Interviewer: The target is a DUF4252 domain-containing protein from Gammaproteobacteria: MKQPAILISSVVLLTSAQAIAQSAEEAATACSEAARLIAEDDLSGALDEAKWCVESLQQLRQNATLTVFPDAVEGYTGGEIDNQSAMGMTIIQRTYSSDGKHVSVSLTTGMAGGGLAALAQLGMGMGGGGGKKIRVQKRTVLDMSDAGGESQYMVQLKSGGMLTISSNDLQADQLLPFVRNFPIAELDEALQP

The starting design is a 63-residue minibinder: SNLILDNLQKQLPKFERLLFKLEEKKKNGDDGVDGDIKNAKIIIDDLRDLIAEYAEEEAKQNQ

Predicted structure:
């Protein structure tokens, strides 16, 4: 009794640490191969391996971020986490469900152009602009809900990403408790260098 | 499926409706919305460019 429960917990912790170290080793191996190919004057091969190195590092960092999406929020149970990275943008999304109602949480990072800066400035001005801004966890949250349509709250993260919490099944006032209890600050802090 | 393209396509109409509301406020005499209009237009332009870029990439992968 005493040792099996402790050993099971220790094995889980050691297995998790070994899996993280193996993922970091795989990323380090991909990046080292690019450097080796540069030294061999194979720049075409080096470029291919450098792309793989960047993708491996992005995946390793994303795995840490995925652990911050809770399994349940406000009685809604989270499904599988979906993610995609392409052309410098990453989206991580999880849908939470209860009694046939759905809340979607989407994290977007790497959006190109002036759009993220413009979004921050829009949040500063939205007091009379047709949206409503509130403060949640020391972040500005914009109510981008459509009357009679999708309810949506949009968060400009301090890390530079955008978090969107939306539902076709809840009105904005019914969605707000979910927004207030989602760990926005913890997620945002995990994204900072 | 294409998660990035789907999300961009969901966001574009929300900012287009916001821009419409802001422009109606300006027509009705609200001079305090010029900055918001400018920012909404920048976001819309960026979203349209990104949607086109990701749609082109998806089309190439399906050929």
């Amino acid at each position: 009794m005493k040792q099996p429960a402790i050993l099971i917990s220790s094995v889980v912790l050691l297995t998790s640490a070994q899996a993280i170290a193996q993922s970091a080793e795989e990323a380090a191996t991909a990046c080292s191969e690019a450097a080796r190919l540069i030294a061999e004057d194979d720049l075409s091969g080096a470029l291919d391996e450098a792309k793989w190195c960047v993708e491996s590092l992005q995946q390793l960092r994303q795995n840490a971020t995925l652990t911050v999406f809770p399994d349940a929020v406000e009685g809604y149970t989270g499904g599988e986490i979906d993610n995609q990275s392409a052309m410098g943008m990453t989206i991580i999304q999880r849908t939470y469900s209860s009694d046939g109602k759905h809340v979607s949480v989407s994290l977007t990072t790497g959006m190109a152009g002036g759009g993220l800066a413009a979004l921050a400035q829009l949040g500063m001005g939205m007091g009379g602009g047709g949206g409503k801004k509130i403060r949640v966890q020391k972040r500005t949250v914009l109510d981008m809900s459509d009357a009679g349509g999708e309810s949506q709250y949009m968060v400009q993260l301090k890390s530079g990403g955008m978090l969107t919490i939306s539902s076709n099944d809840l009105q904005a006032d019914q969605l707000l408790p979910f927004v207030r209890n989602f760990p926005i600050a913890e997620l945002d802090e995990a994204l900072q260098p | 499926s294409n998660l990035i393209l789907d999300n961009l396509q969901k966001q574009l109409p929300k900012f287009e409706r916001l821009l419409f509301k802001l422009e109606e406020k300006k027509k009705n005499g609200d001079d305090g919305v010029d900055g918001d209009i400018k920012n909404a237009k920048i976001i819309i332009d960026d979203l349209r460019d990104l949607i086109a870029e990701y749609a082109e990439e998806e089309a190439k992968q399906n050929q």

Where do they meet?

Designer: Binder helix 1 lies across target strands, from Q84 and I91 to Q152 and M154. Helix 2 meets the target's G114 to L122 stretch and reaches its M87 and M89. All structures and binding changes here are computed predictions, not observations.

Interviewer: Does D36L with N39W weaken or strengthen the association?

Designer: It is predicted to weaken it greatly. In helix 2, D36 touches target L122, and N39 touches target Q121 and L122. The mutant has no reliable placement, so contacts cannot say why these greasier side chains fail.

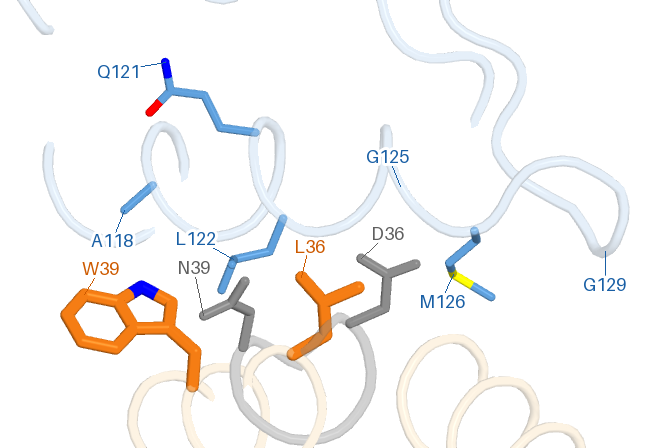
D36L and N39W near target Q121 and L122, with old side chains gray, new ones orange and target residues blue. Here and below, any dashes link polar atoms that lie close in one sampled model; a bond that most other predictions lack is treated as absent in the text.

Interviewer: Should I expect L3Y with L50E to leave binding intact?

Designer: Expect a large change for the worse. In helix 1, Y3 gains a hydrogen bond to target D82 but gives up leucine's packing against target N83, I91 and Q93. E50 still meets target M89, probably a poor neighbour for a charge.

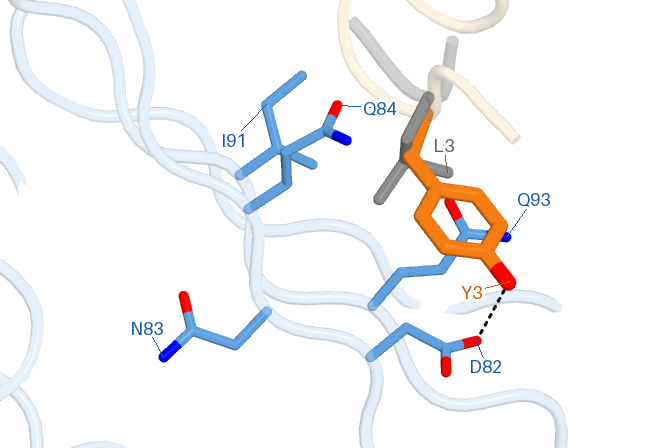
L3Y beside target D82, Q84 and I91.

Interviewer: Is L3F with K14R favourable?

Designer: No, it is predicted to be highly unfavourable. R14 adds salt bridges to target D146 and E150, but target Q93 loses both its contact with binder position 3 and its hydrogen bond from N7. The ring may fit this strand less well than leucine.

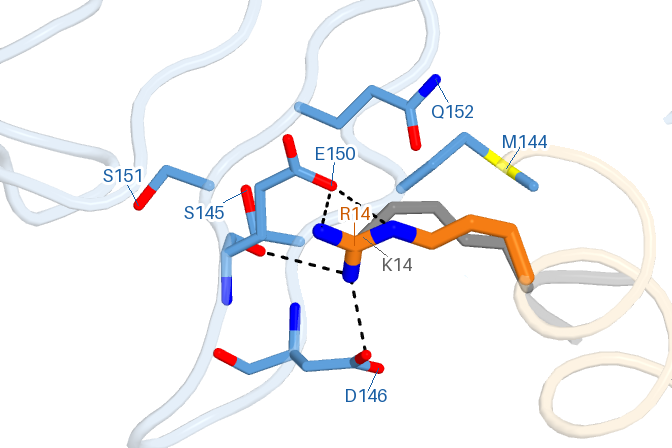
K14R among target D146, E150 and Q152.

Interviewer: Does K25W with D46R outperform the running best?

Designer: No, its predicted binding is far poorer, with no dependable pose. Binder K25 touches target G129, while D46 hydrogen-bonds to the backbone of target G114 and G115. An acid suits the exposed amides at a helix start, and arginine probably cannot substitute.

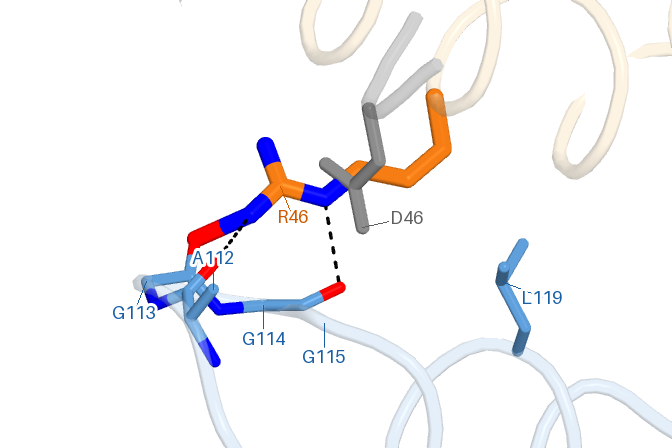
D46R beside target G114 and G115.

Interviewer: Gain, loss or no change from F15Y with D46N?

Designer: A predicted loss. Y15 keeps target M144 and M154 but loses L119 and L122, perhaps because its hydroxyl is awkward among leucines. N46 loses the bonds to the target's glycines despite its similar size, suggesting that charge matters.

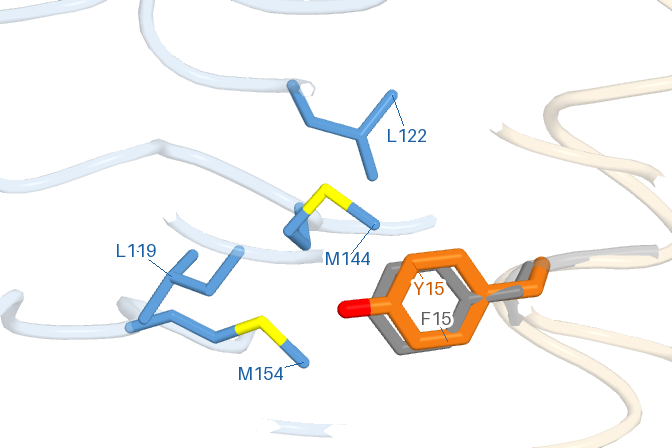
F15Y among target L119, L122, M144 and M154.

Interviewer: Does Q11E with L22E strengthen or weaken binding?

Designer: It weakens predicted binding. In helix 1, E11 trades packing against target M154 for a hydrogen bond to Q152, and E22 only grazes target G129. Helix 2 also loses contacts with target A118 and L122, so new polar bonds may not repay lost packing.

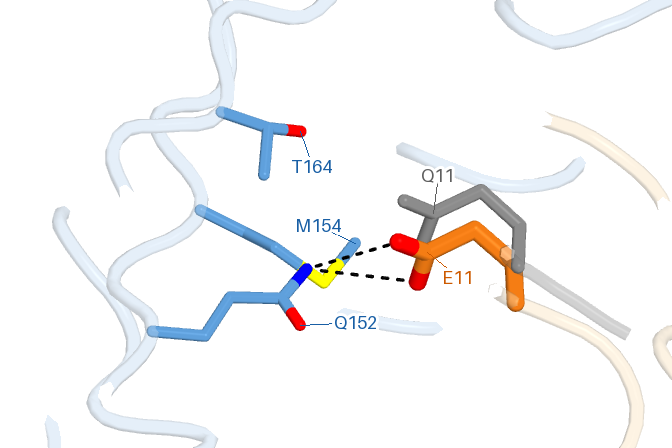
Q11E near target Q152 and M154.

Interviewer: Do K25L and Y54L leave binding intact, or change it?

Designer: They make predicted binding much worse. Y54, late in helix 2, hydrogen-bonds to the backbone of target A86 and covers A86, M87 and M89. Leucine, shorter and unable to make that bond, retains only M87. L25 also loses target G129.

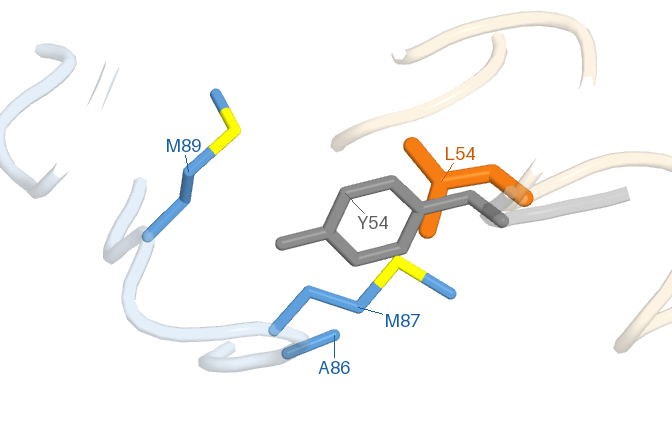
Y54L beside target A86, M87 and M89.

Interviewer: Would you call I43G with D46P favourable?

Designer: No, the prediction is strongly unfavourable. G43 loses isoleucine's packing against target A118 and L119, and P46 loses the bonds to the target backbone. Glycine and proline may also destabilize helix 2.

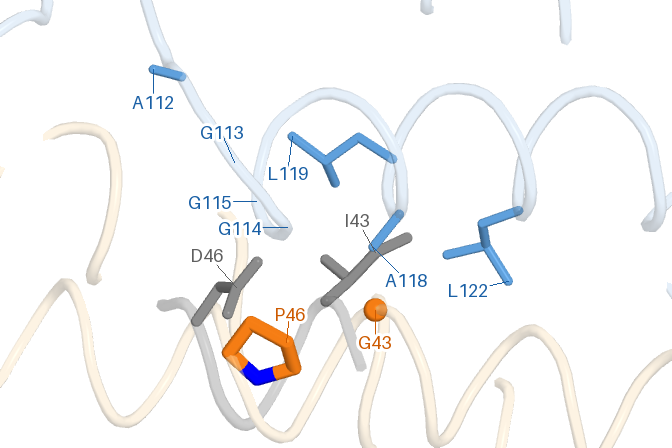
I43G and D46P facing target G114, G115, A118 and L119.

Interviewer: Is it correct that I4L with D36Y outperforms the running best?

Designer: No, it falls far behind in predicted binding. Binder I4 nestles against target Q84 to A86, M89 and I91, and D36 against target L122. With no trustworthy pose for the mutant, I cannot assign the damage to either replacement.

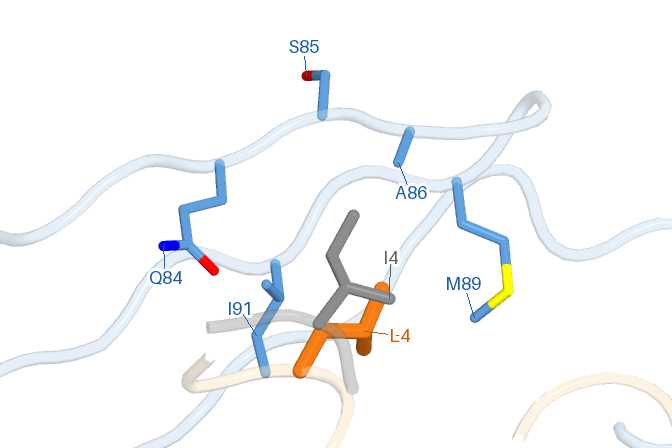
I4L near target Q84, A86, M89 and I91.

Interviewer: L8Y with I43L: gain, loss or no change?

Designer: A large predicted loss, again without a settled pose. Binder L8 only brushes target M89, while I43 rests on target A118 and L119. Added bulk or altered branching could be responsible.

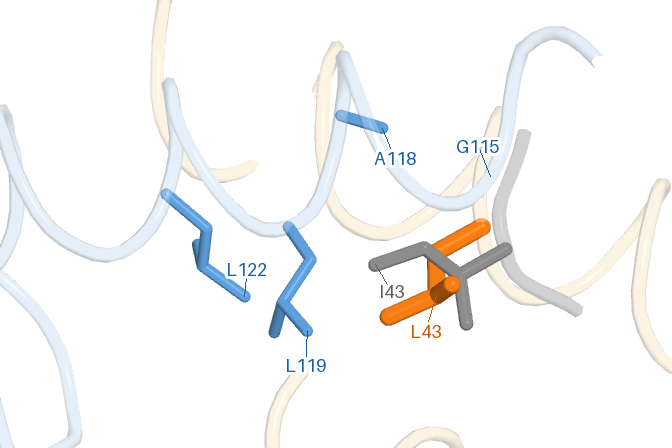
I43L beside target A118 and L119.

Interviewer: Does L47F with Y54H weaken or strengthen the association?

Designer: It strengthens the predicted association, and both replacements enter the running best. In helix 2, L47 has no lasting target contact, whereas F47 reaches target M111, which binder L50 now touches too. H54 loses tyrosine's hydrogen bond but still covers target A86, M87 and M89. A ring against methionine plausibly helps at 47, though neither replacement is isolated.

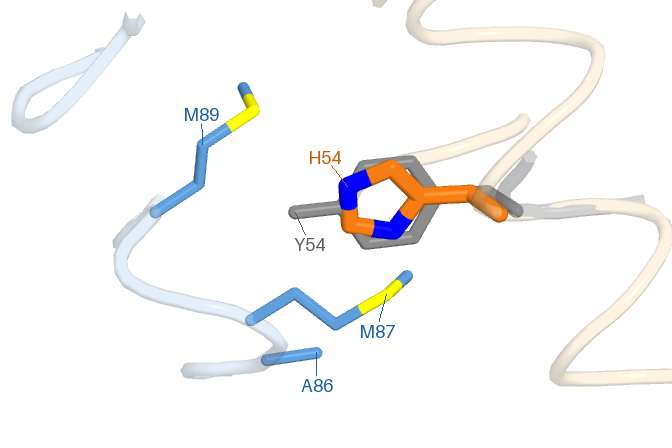
Y54H beside target A86, M87 and M89.

Interviewer: Should I expect N2D with L8Y to change binding?

Designer: Yes, expect it to become much worse. D2 remains at the fringe of target Q84. Y8 now presses on target M89, while binder H54 loses target A86 and M89. Both mutants containing L8Y fare badly, so tyrosine may crowd this spot.

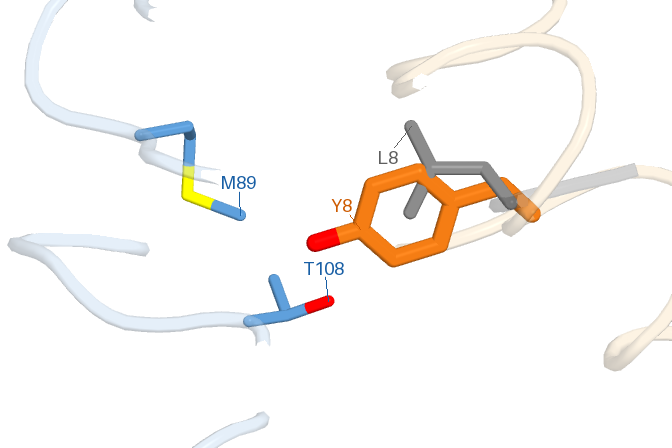
L8Y near target M89 and T108.

Interviewer: Is I4S with D46S a favourable change?

Designer: No, it is very unfavourable in the prediction, and the binder's placement becomes uncertain. Serine probably cannot replace either I4's hydrophobic packing against target M89 and I91 or D46's charge beside target G114 and G115.

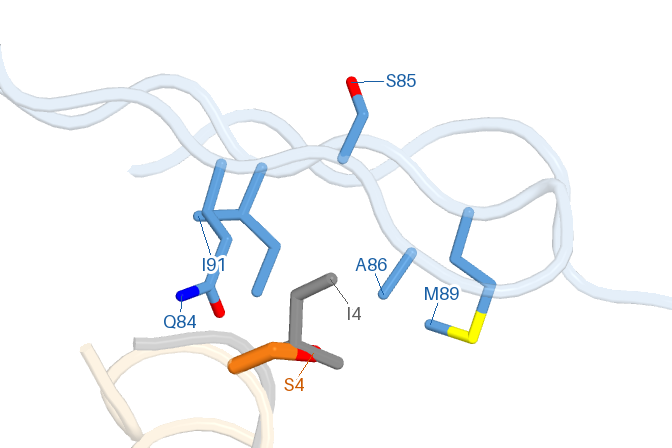
I4S, laid onto the earlier design's pose, near target Q84, M89 and I91.

Interviewer: Does N7W with L22F outperform the running best?

Designer: Yes, it is predicted to bind better, and both are carried forward. In helix 1, W7 gives up a hydrogen bond to target S106, keeps I91, adds packing against T108, M111 and M162, and hydrogen-bonds to T164. Tryptophan seems suited to this broad, mostly nonpolar patch. F22 reaches target L122 as binder L18 and D36 let go of it, so the credit may be shared.

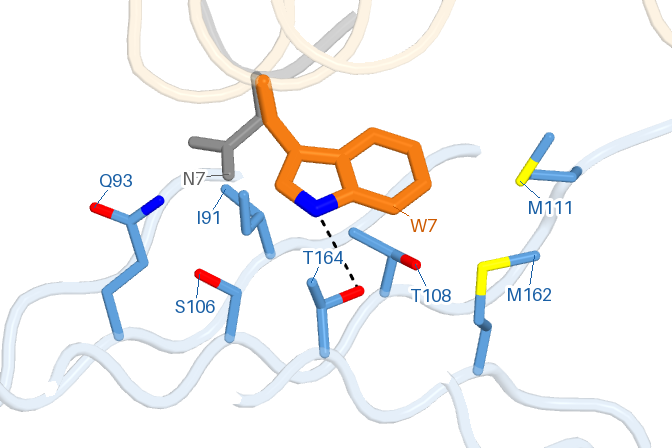
N7W among target I91, T108, M111, M162 and T164.

Interviewer: Gain, loss or no change from K14R with E57D?

Designer: Essentially no predicted change, so neither is kept. R14 forms salt bridges with target D146 and E150 but loses A147 and G148, and D57 still touches target M87. This tolerance points toward L3F as the earlier problem, although the background differs.

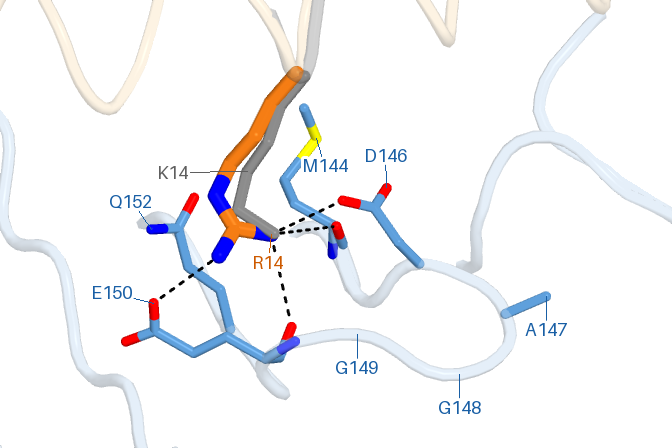
K14R near target M144, D146, E150 and Q152.

Interviewer: Does A52V with E57Y strengthen or weaken binding?

Designer: Neither, by the prediction, and the running best stays. Binder position 52 has no stable target contact either way. Y57 adds target A86 to its M87 contact, apparently worth little at the edge of the site.

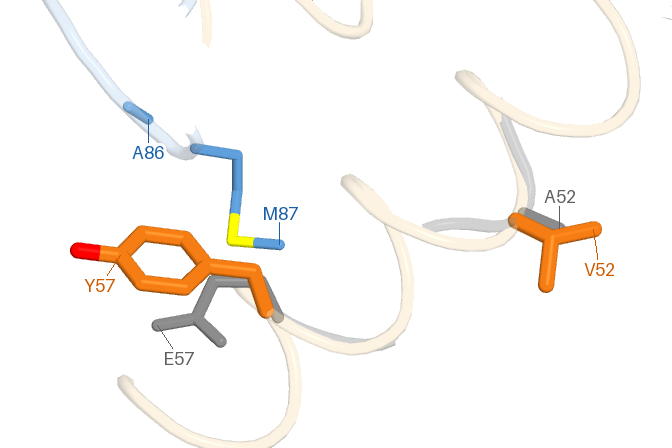
A52V and E57Y, with target A86 and M87.

Interviewer: Should I4L with G35D leave binding intact?

Designer: Yes, expect about the same binding, so neither is adopted. L4 keeps isoleucine's target partners and the backbone bond to target Q84, while binder position 35 stays off the interface. That casts suspicion on D36Y in the earlier pairing, though other positions have since changed.

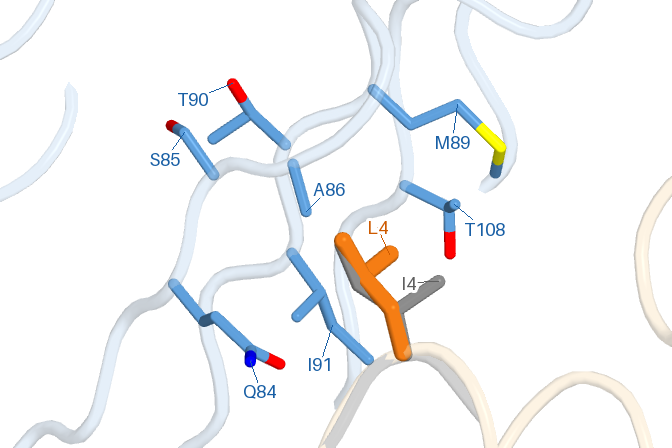
I4L among target Q84, S85, A86, M89 and I91.

Interviewer: Is K25A with D46E favourable?

Designer: It is predicted to be neutral and is not kept. E46 hydrogen-bonds to the backbone of target A112, G113 and G115, so a longer acid seems able to do aspartate's job. A25 loses only a glancing contact with target G128.

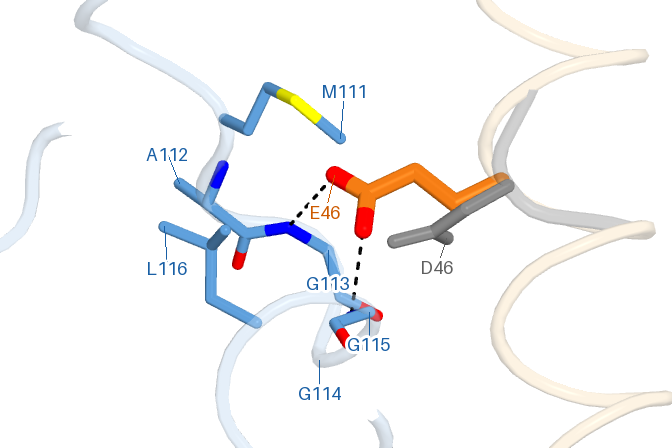
D46E beside target M111, A112, G113 and G115.

Interviewer: Which design is best overall?

Designer: The one carrying N7W, L22F, L47F and Y54H, predicted to bind far better than the start, with a confidently modelled interface: SNLILDWLQKQLPKFERLLFKFEEKKKNGDDGVDGDIKNAKIIIDDFRDLIAEHAEEEAKQNQ

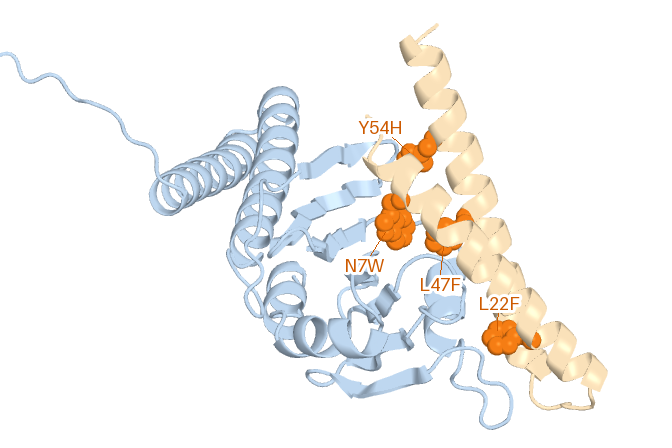
The final complex, with the target pale blue, the binder pale orange and side chains that differ from the start as orange spheres.

Interviewer: What does this target want from a binder?

Designer: The predictions favour broad hydrophobic coverage of its methionine-rich face. That means aliphatic side chains at binder positions 3 and 4 against the strands bearing target Q84 and I91, and large rings at binder 7 and 47 around target M111. Binder F15, F22 and I43 cover the target's L119 and L122 patch, while L50 and a ring at 54 cover target M89.

They also favour an acid at binder 46, facing the backbone around target G115. Every mutant without it fares worse, whereas extra salt bridges from binder 14 bring no evident gain.

They disfavour aromatics at binder 3 and 8, bulky hydrophobics at 36, charge at 50, and helix breakers in helix 2. Because the replacements come in pairs, each single-position preference remains an inference.